Mutating a nanobody against a carboxymuconolactone decarboxylase-like protein

The target is a carboxymuconolactone decarboxylase-like domain-containing protein from Candidatus Methanofastidiosa.

Target sequence: MKDELLRKIKEKYGEIPFITQEISRDEEYFVPRTKRVIHLMGESALDTKTAELVAVAAATALKTPFCLDVHIRNAINAGATVDELFNVIEISALISESSALGMSLREYRKVIDKMEG

Starting nanobody, numbered sequentially rather than by an antibody scheme: QVQLVETGGGLVQPGGSLRLSCTASGFSFSGFFMNWVRQAPGKGLEWLSGISGDGNYTYYADSVKGRFTISRDNAKNTLYLQMNSLQPDDTAVYFCAKLLPLVSKKGVTISPEDYWGQGTQVTVSS

Backbone model:
Amino acid sequence: MKDELLRKIKEKYGEIPFITQEISRDEEYFVPRTKRVIHLMGESALDTKTAELVAVAAATALKTPFCLDVHIRNAINAGATVDELFNVIEISALISESSALGMSLREYRKVIDKMEG
Amino acid sequence: QVQLVETGGGLVQPGGSLRLSCTASGFSFSGFFMNWVRQAPGKGLEWLSGISGDGNYTYYADSVKGRFTISRDNAKNTLYLQMNSLQPDDTAVYFCAKLLPLVSKKGVTISPEDYWGQGTQVTVSS
Repeated sequence: MKDELLRKIKEKYGEIPFITQEISRDEEYFVPRTKRVIHLMGESALDTKTAELVAVAAATALKTPFCLDVHIRNAINAGATVDELFNVIEISALISESSALGMSLREYRKVIDKMEG
Repeated sequence: QVQLVETGGGLVQPGGSLRLSCTASGFSFSGFFMNWVRQAPGKGLEWLSGISGDGNYTYYADSVKGRFTISRDNAKNTLYLQMNSLQPDDTAVYFCAKLLPLVSKKGVTISPEDYWGQGTQVTVSS
């Protein structure tokens, strides 16, 4: 199972990605994870372009430059335009901003209300 | 080793049609965006068309939109360009290219550092 999946990955990408190489030592983790990746990125309800753009948004919010680089490249290979990629990054940044405002303004209001009481 | 081999060029009369083929080897063809680019005599490179790895998204330069159709057969590792309504200014060397195009509202930017075939000559003349 492991060797078959590694061969498929190498055939598809020309090399075995860093994370895939490292986790392959633990077959019980590697095999089901790799099957989930193949399914979600190529065989799910989302076409590959959409799935990769979702990954770009997640990588932006998680601030993971390696994942971001990989998924940007994959998105372009799957048909994403530069305008689409830029907007996806902006949407992710906007959601992150909303999270910070929401948490901060609720605490701000709590403190101010308490001081008025 | 990445190899791209174009075929199907030739001499054609104005208004005629040609179908170009590009056979790919040395990489997982279905995972990569593929492109057609041409170079007319004395001119720079002109990106013409591109298709996503799975074939679901296609893009065309304004100069060929409506006349040229890009397609791919991932089972045969082959990229195609159907060229209709050819005119003398379509005369060029046509290249198959494995490159990541920066497709935007302003156009497409390409890099010379990607993989290219040797090209096939298309000549449109009376």

Every structure and binding outcome described here is a computational prediction, not a measurement.

What does p.Val103Ile do in the binder's CDR3, where valine rests against target Thr81 and forms a backbone-to-backbone hydrogen bond with target Val82? The mutation is expected to help, and it enters the baseline, the best design so far. Isoleucine keeps both contacts, while binder Ser28 eases away from target Lys12. The extra carbon may cover Thr81 more fully while preserving the branched shape that suits an extended backbone.

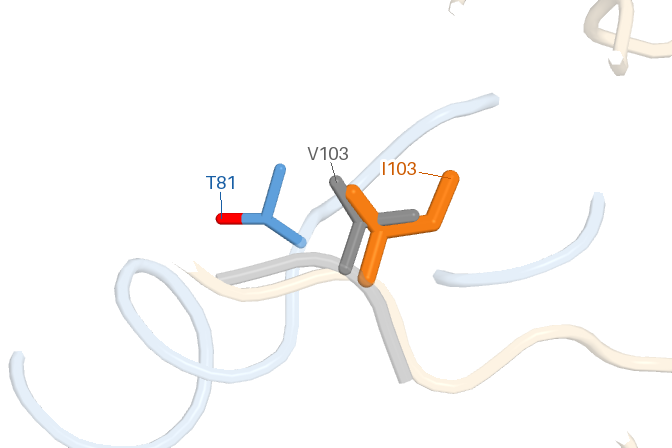
p.Val103Ile beside target Thr81, with the old side chain gray, the new one orange and target residues blue. These views use one predicted model apiece and draw its polar contacts as dashes; the description keeps to bonds found in a majority of the models.

How does p.Pro101Ala fare, replacing a CDR3 proline that only grazes target Ile76? It is expected to hurt greatly, so the baseline stays. The variant cannot be placed reliably on the target. Since proline makes so little contact, its value may lie in holding the loop in shape.

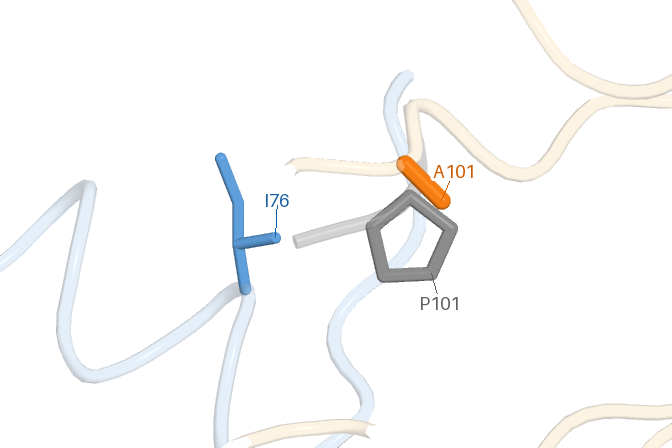
p.Pro101Ala near target Ile76.

What about p.Tyr59Glu in CDR2, where tyrosine lies against target Gly79 and Thr81 and hydrogen-bonds to the Gly79 backbone? This mutation is expected to hurt badly and is dropped. No dependable binding arrangement emerges. Glutamate lacks the broad ring and cannot normally donate a hydrogen bond, which probably makes it a poor partner for this target loop.

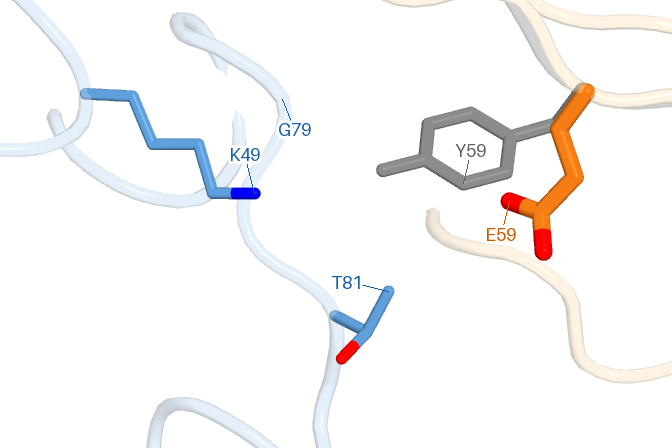
p.Tyr59Glu with target Lys49, Gly79 and Thr81.

What comes of p.Pro101Ala + p.Ile103Val + p.Pro112Glu, all in CDR3? Pro101 brushes target Ile76, Ile103 meets target Thr81 and Val82, and Pro112 has no lasting contact. Together the mutations are expected to hurt severely, and none is kept. The binder's position becomes uncertain. Alanine at 101 and valine at 103 have each already proved less favorable, so this round says little about glutamate at 112.

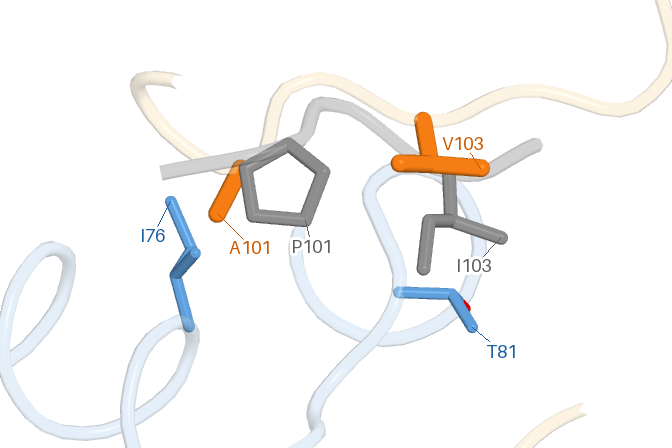
p.Ile103Val + p.Pro101Ala with target Ile76 and Thr81.

And p.Tyr59Thr + p.Pro101Phe + p.Ser104His? Tyr59 engages target Gly79 and Thr81, while in CDR3 Pro101 skims target Ile76 and Ser104 skims target Val82 and Asp83. The set is expected to hurt greatly, leaving the baseline unchanged. Without a trustworthy complex, the new contacts are unknown. Threonine may be too short to replace tyrosine, and the loop again loses its proline, but the effects cannot be separated.

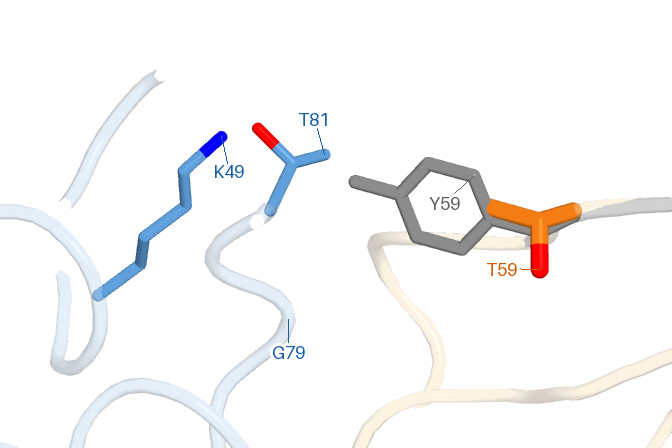
p.Tyr59Thr with target Lys49, Gly79 and Thr81.

What happens with p.Tyr57Arg, at a CDR2 tyrosine that hydrogen-bonds to target Asp47 and leans on target Lys49 and Gly79? Arginine is expected to hurt a great deal and is not adopted. The prediction settles on no clear placement. Although arginine could in principle pair with Asp47, it removes the ring and may bring positive charge too close to Lys49.

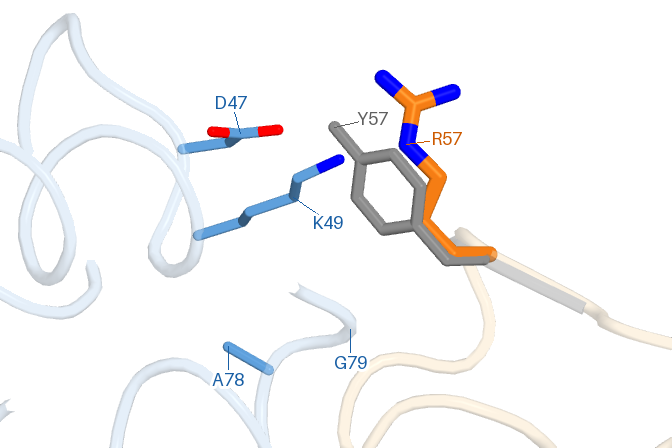
p.Tyr57Arg with target Asp47, Lys49, Ala78 and Gly79.

What is the effect of p.Phe27Leu, at a CDR1 residue with no consistent target contact? It is expected to hurt badly, so phenylalanine remains. The variant has no reliable bound position, and direct contacts do not explain why. Phenylalanine here often tucks into the nanobody itself, so leucine may support CDR1 less well.

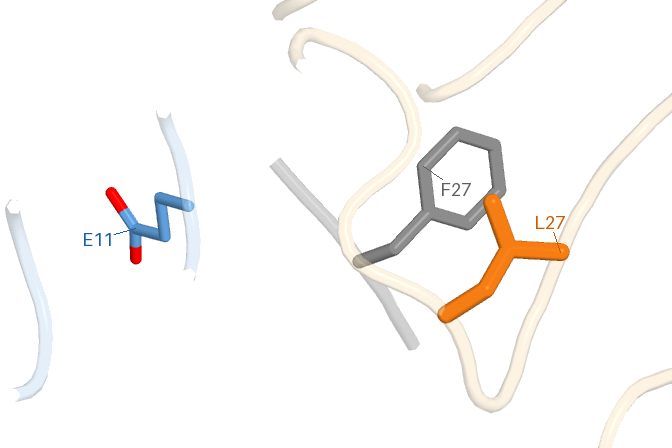
p.Phe27Leu with target Glu11.

How does the design respond to p.Gly31Phe + p.Tyr57Thr + p.Ile103Arg? Gly31 in CDR1 just reaches target Asn77, Tyr57 contacts target Asp47, Lys49 and Gly79, and Ile103 lies along target Thr81 and Val82. This round is expected to hurt severely and is discarded. No convincing complex forms in the model. Crowding at 31, a lost ring at 57 and a new charge at 103 are all plausible causes.

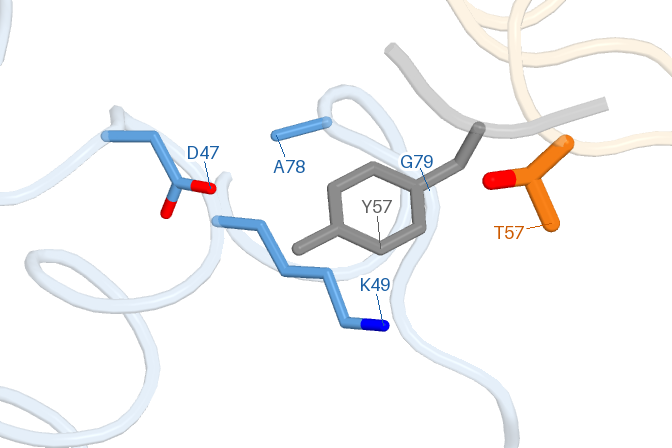
p.Tyr57Thr with target Asp47, Lys49, Ala78 and Gly79.

What does p.Phe33Val bring to CDR1, where phenylalanine covers target Asn77 and Gly79 and its backbone hydrogen-bonds to Asn77? Valine is expected to hurt greatly, and the baseline holds. Its contacts cannot be read with confidence. A short side chain that branches beside the backbone may be unable to reach across Asn77.

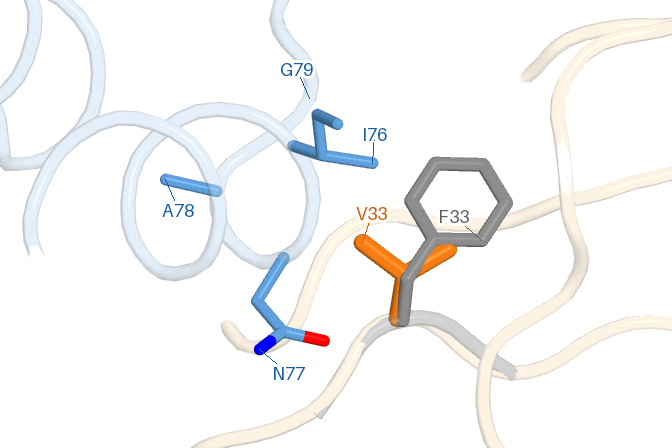
p.Phe33Val with target Ile76, Asn77, Ala78 and Gly79.

Where does p.Ser52Gly + p.Tyr57Phe + p.Lys105Gly lead? Ser52 in CDR2 sits against target Ala78, Tyr57 bonds to target Asp47 beside Lys49 and Gly79, and the backbone of Lys105 in CDR3 bonds to target Asp83. The combination is expected to hurt badly and is set aside. Its binding geometry is unresolved. Phenylalanine lacks the hydroxyl for Asp47, and the glycines may loosen their loops, though no single mutation can be blamed.

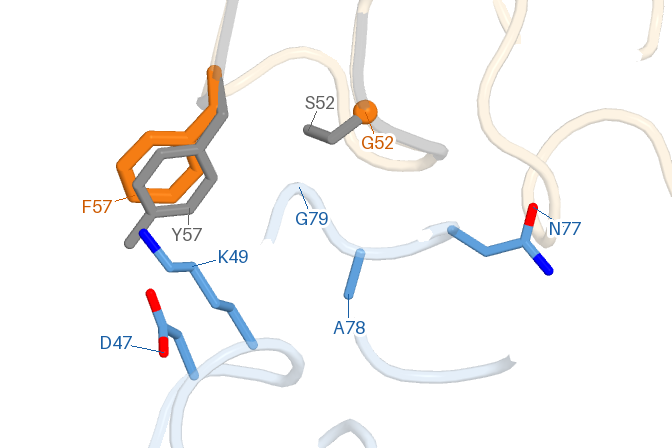
p.Tyr57Phe + p.Ser52Gly with target Asp47, Lys49, Asn77, Ala78 and Gly79.

What about p.Pro112Gly, at a CDR3 proline with no lasting target contact? This one is expected to help, and it joins Ile103 in the baseline. Glycine makes no stable contact either, so the interface offers no direct explanation. A freer backbone here may let the rest of CDR3 settle more comfortably.

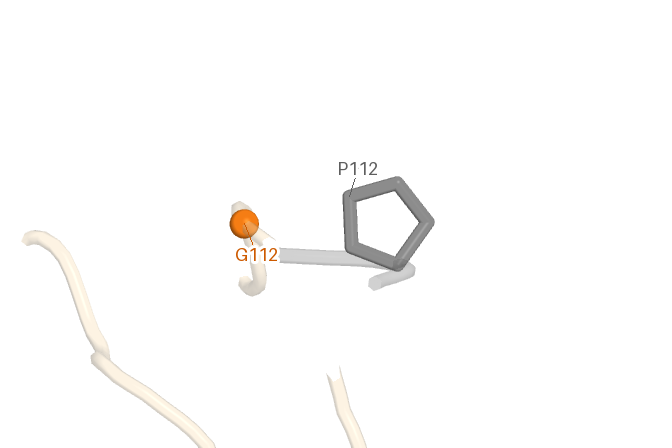
p.Pro112Gly, with no target residue near enough to draw.

How does p.Gly31Ser play out, given that this CDR1 glycine only brushes target Asn77? It is expected to make little difference, so the baseline keeps glycine. Serine now touches target Lys12, and binder Phe32 comes to rest on target Asn77. These added contacts may be too peripheral to matter, or may be offset by the loss of glycine's flexibility.

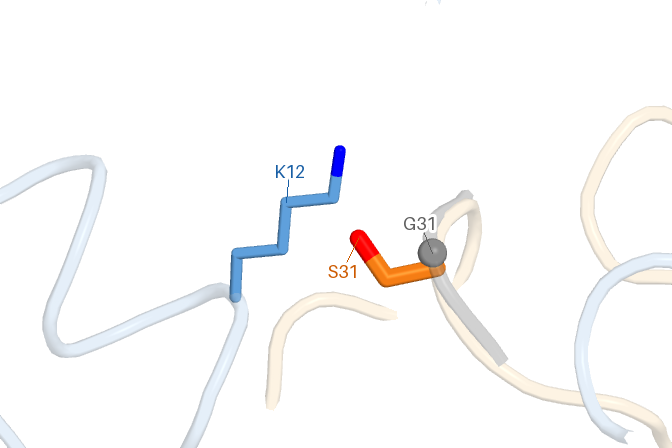
p.Gly31Ser beside target Lys12.

What follows from p.Leu100Asp in CDR3, where leucine nestles against target Arg73, Ile76 and Asn77? Aspartate is expected to hurt severely and is not carried forward. The model finds no secure placement. A salt bridge to Arg73 is conceivable, but trading a hydrophobic side chain for a short, charged one beside Ile76 probably costs more.

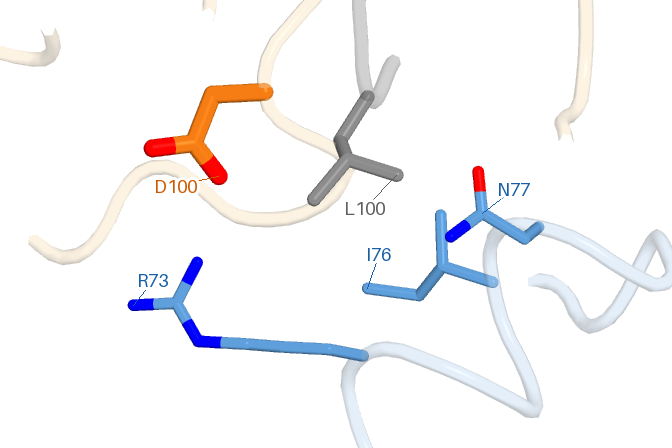
p.Leu100Asp with target Arg73, Ile76 and Asn77.

What results from p.Ser28Ala + p.Phe33Met + p.Ser52Ala? Ser28 in CDR1 lightly touches target Glu11 and Lys12, Phe33 covers target Asn77 and Gly79, and Ser52 meets target Ala78. The trio is expected to help, and all three enter the baseline. Ala28 rests on Glu11, Ala52 stays on Ala78, and Met33 keeps the backbone bond and packing with Asn77 but gives up Gly79. Binder Phe32 gains contact with Asn77 as binder Leu100 loses it. Methionine may supply the reach that valine lacks, and the alanines may suit close nonpolar packing, but the credit belongs to the set.

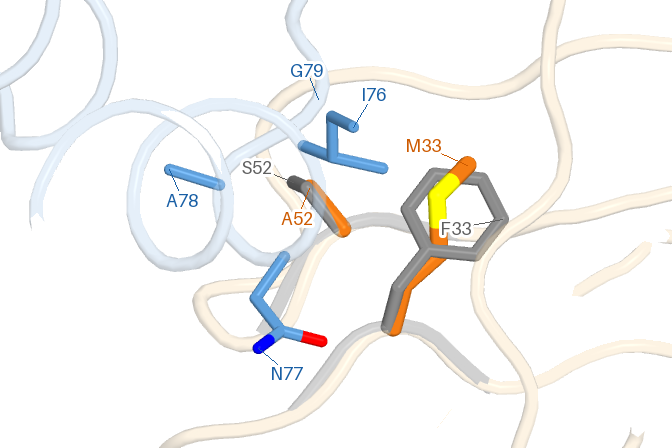
p.Phe33Met + p.Ser52Ala with target Ile76, Asn77, Ala78 and Gly79.

How does p.Tyr57Gln fare, with tyrosine now lying against target Asp47 and Lys49 and still hydrogen-bonded to Asp47? It is expected to hurt, so tyrosine stays. Glutamine touches target Lys49 and Gly79 but makes no bond to Asp47. Polarity alone seems insufficient, perhaps because tyrosine's rigid ring holds its hydroxyl within reach of the aspartate.

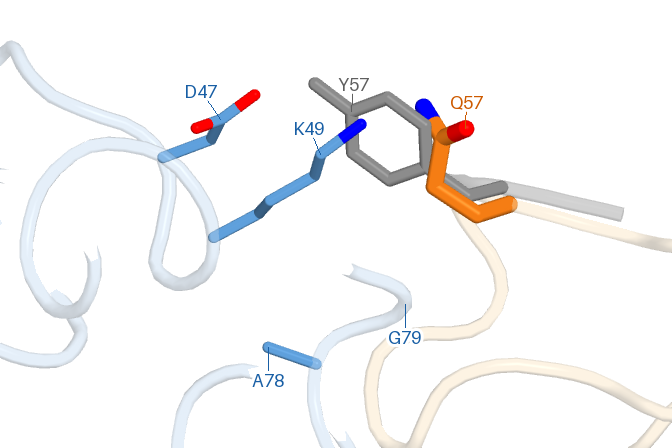
p.Tyr57Gln with target Asp47, Lys49, Ala78 and Gly79.

Which design comes out best overall? It carries p.Ser28Ala + p.Phe33Met + p.Ser52Ala + p.Val103Ile + p.Pro112Gly. Together these are expected to help greatly relative to the start, although confidence in the predicted interface is only moderate.

Final sequence: QVQLVETGGGLVQPGGSLRLSCTASGFAFSGFMMNWVRQAPGKGLEWLSGIAGDGNYTYYADSVKGRFTISRDNAKNTLYLQMNSLQPDDTAVYFCAKLLPLISKKGVTISGEDYWGQGTQVTVSS

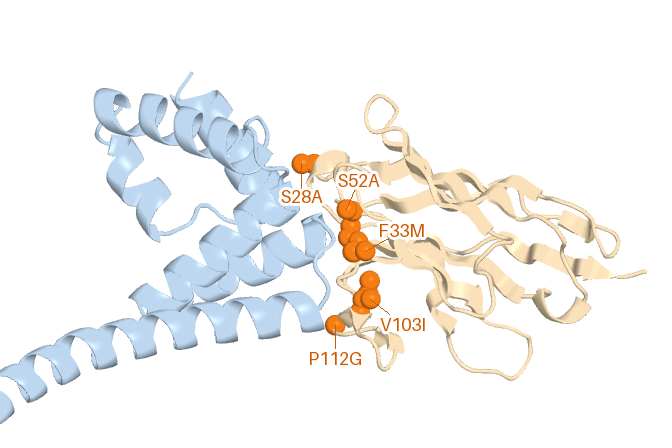
The whole final complex, with the target pale blue, the binder pale orange and side chains that differ from the start as orange spheres.

What does this target want from a binder? The predictions favor one that follows target Ile76 through Asp83, using the backbone of binder residues 33 and 53 to bond to Asn77, of 103 to bond to Val82, and of 105 to bond to Asp83. Around these bonds they favor hydrophobic side chains, with binder Leu100, Leu102 and Ile103 on target Ile76, Val82 and Thr81 respectively. They also favor tyrosines at binder positions 57 and 59, whose rings provide packing and whose hydroxyls reach target Asp47 and the Gly79 backbone.

Elsewhere on the binder, the predictions favor a long nonpolar residue at 33, with methionine doing well alongside alanines at 28 and 52. Phe27, Pro101 and Gly112 are preferred despite little or no target contact, probably for loop shape. The predictions argue against replacing either tyrosine, placing acidic residues at 59 or 100, or shortening 33 to valine.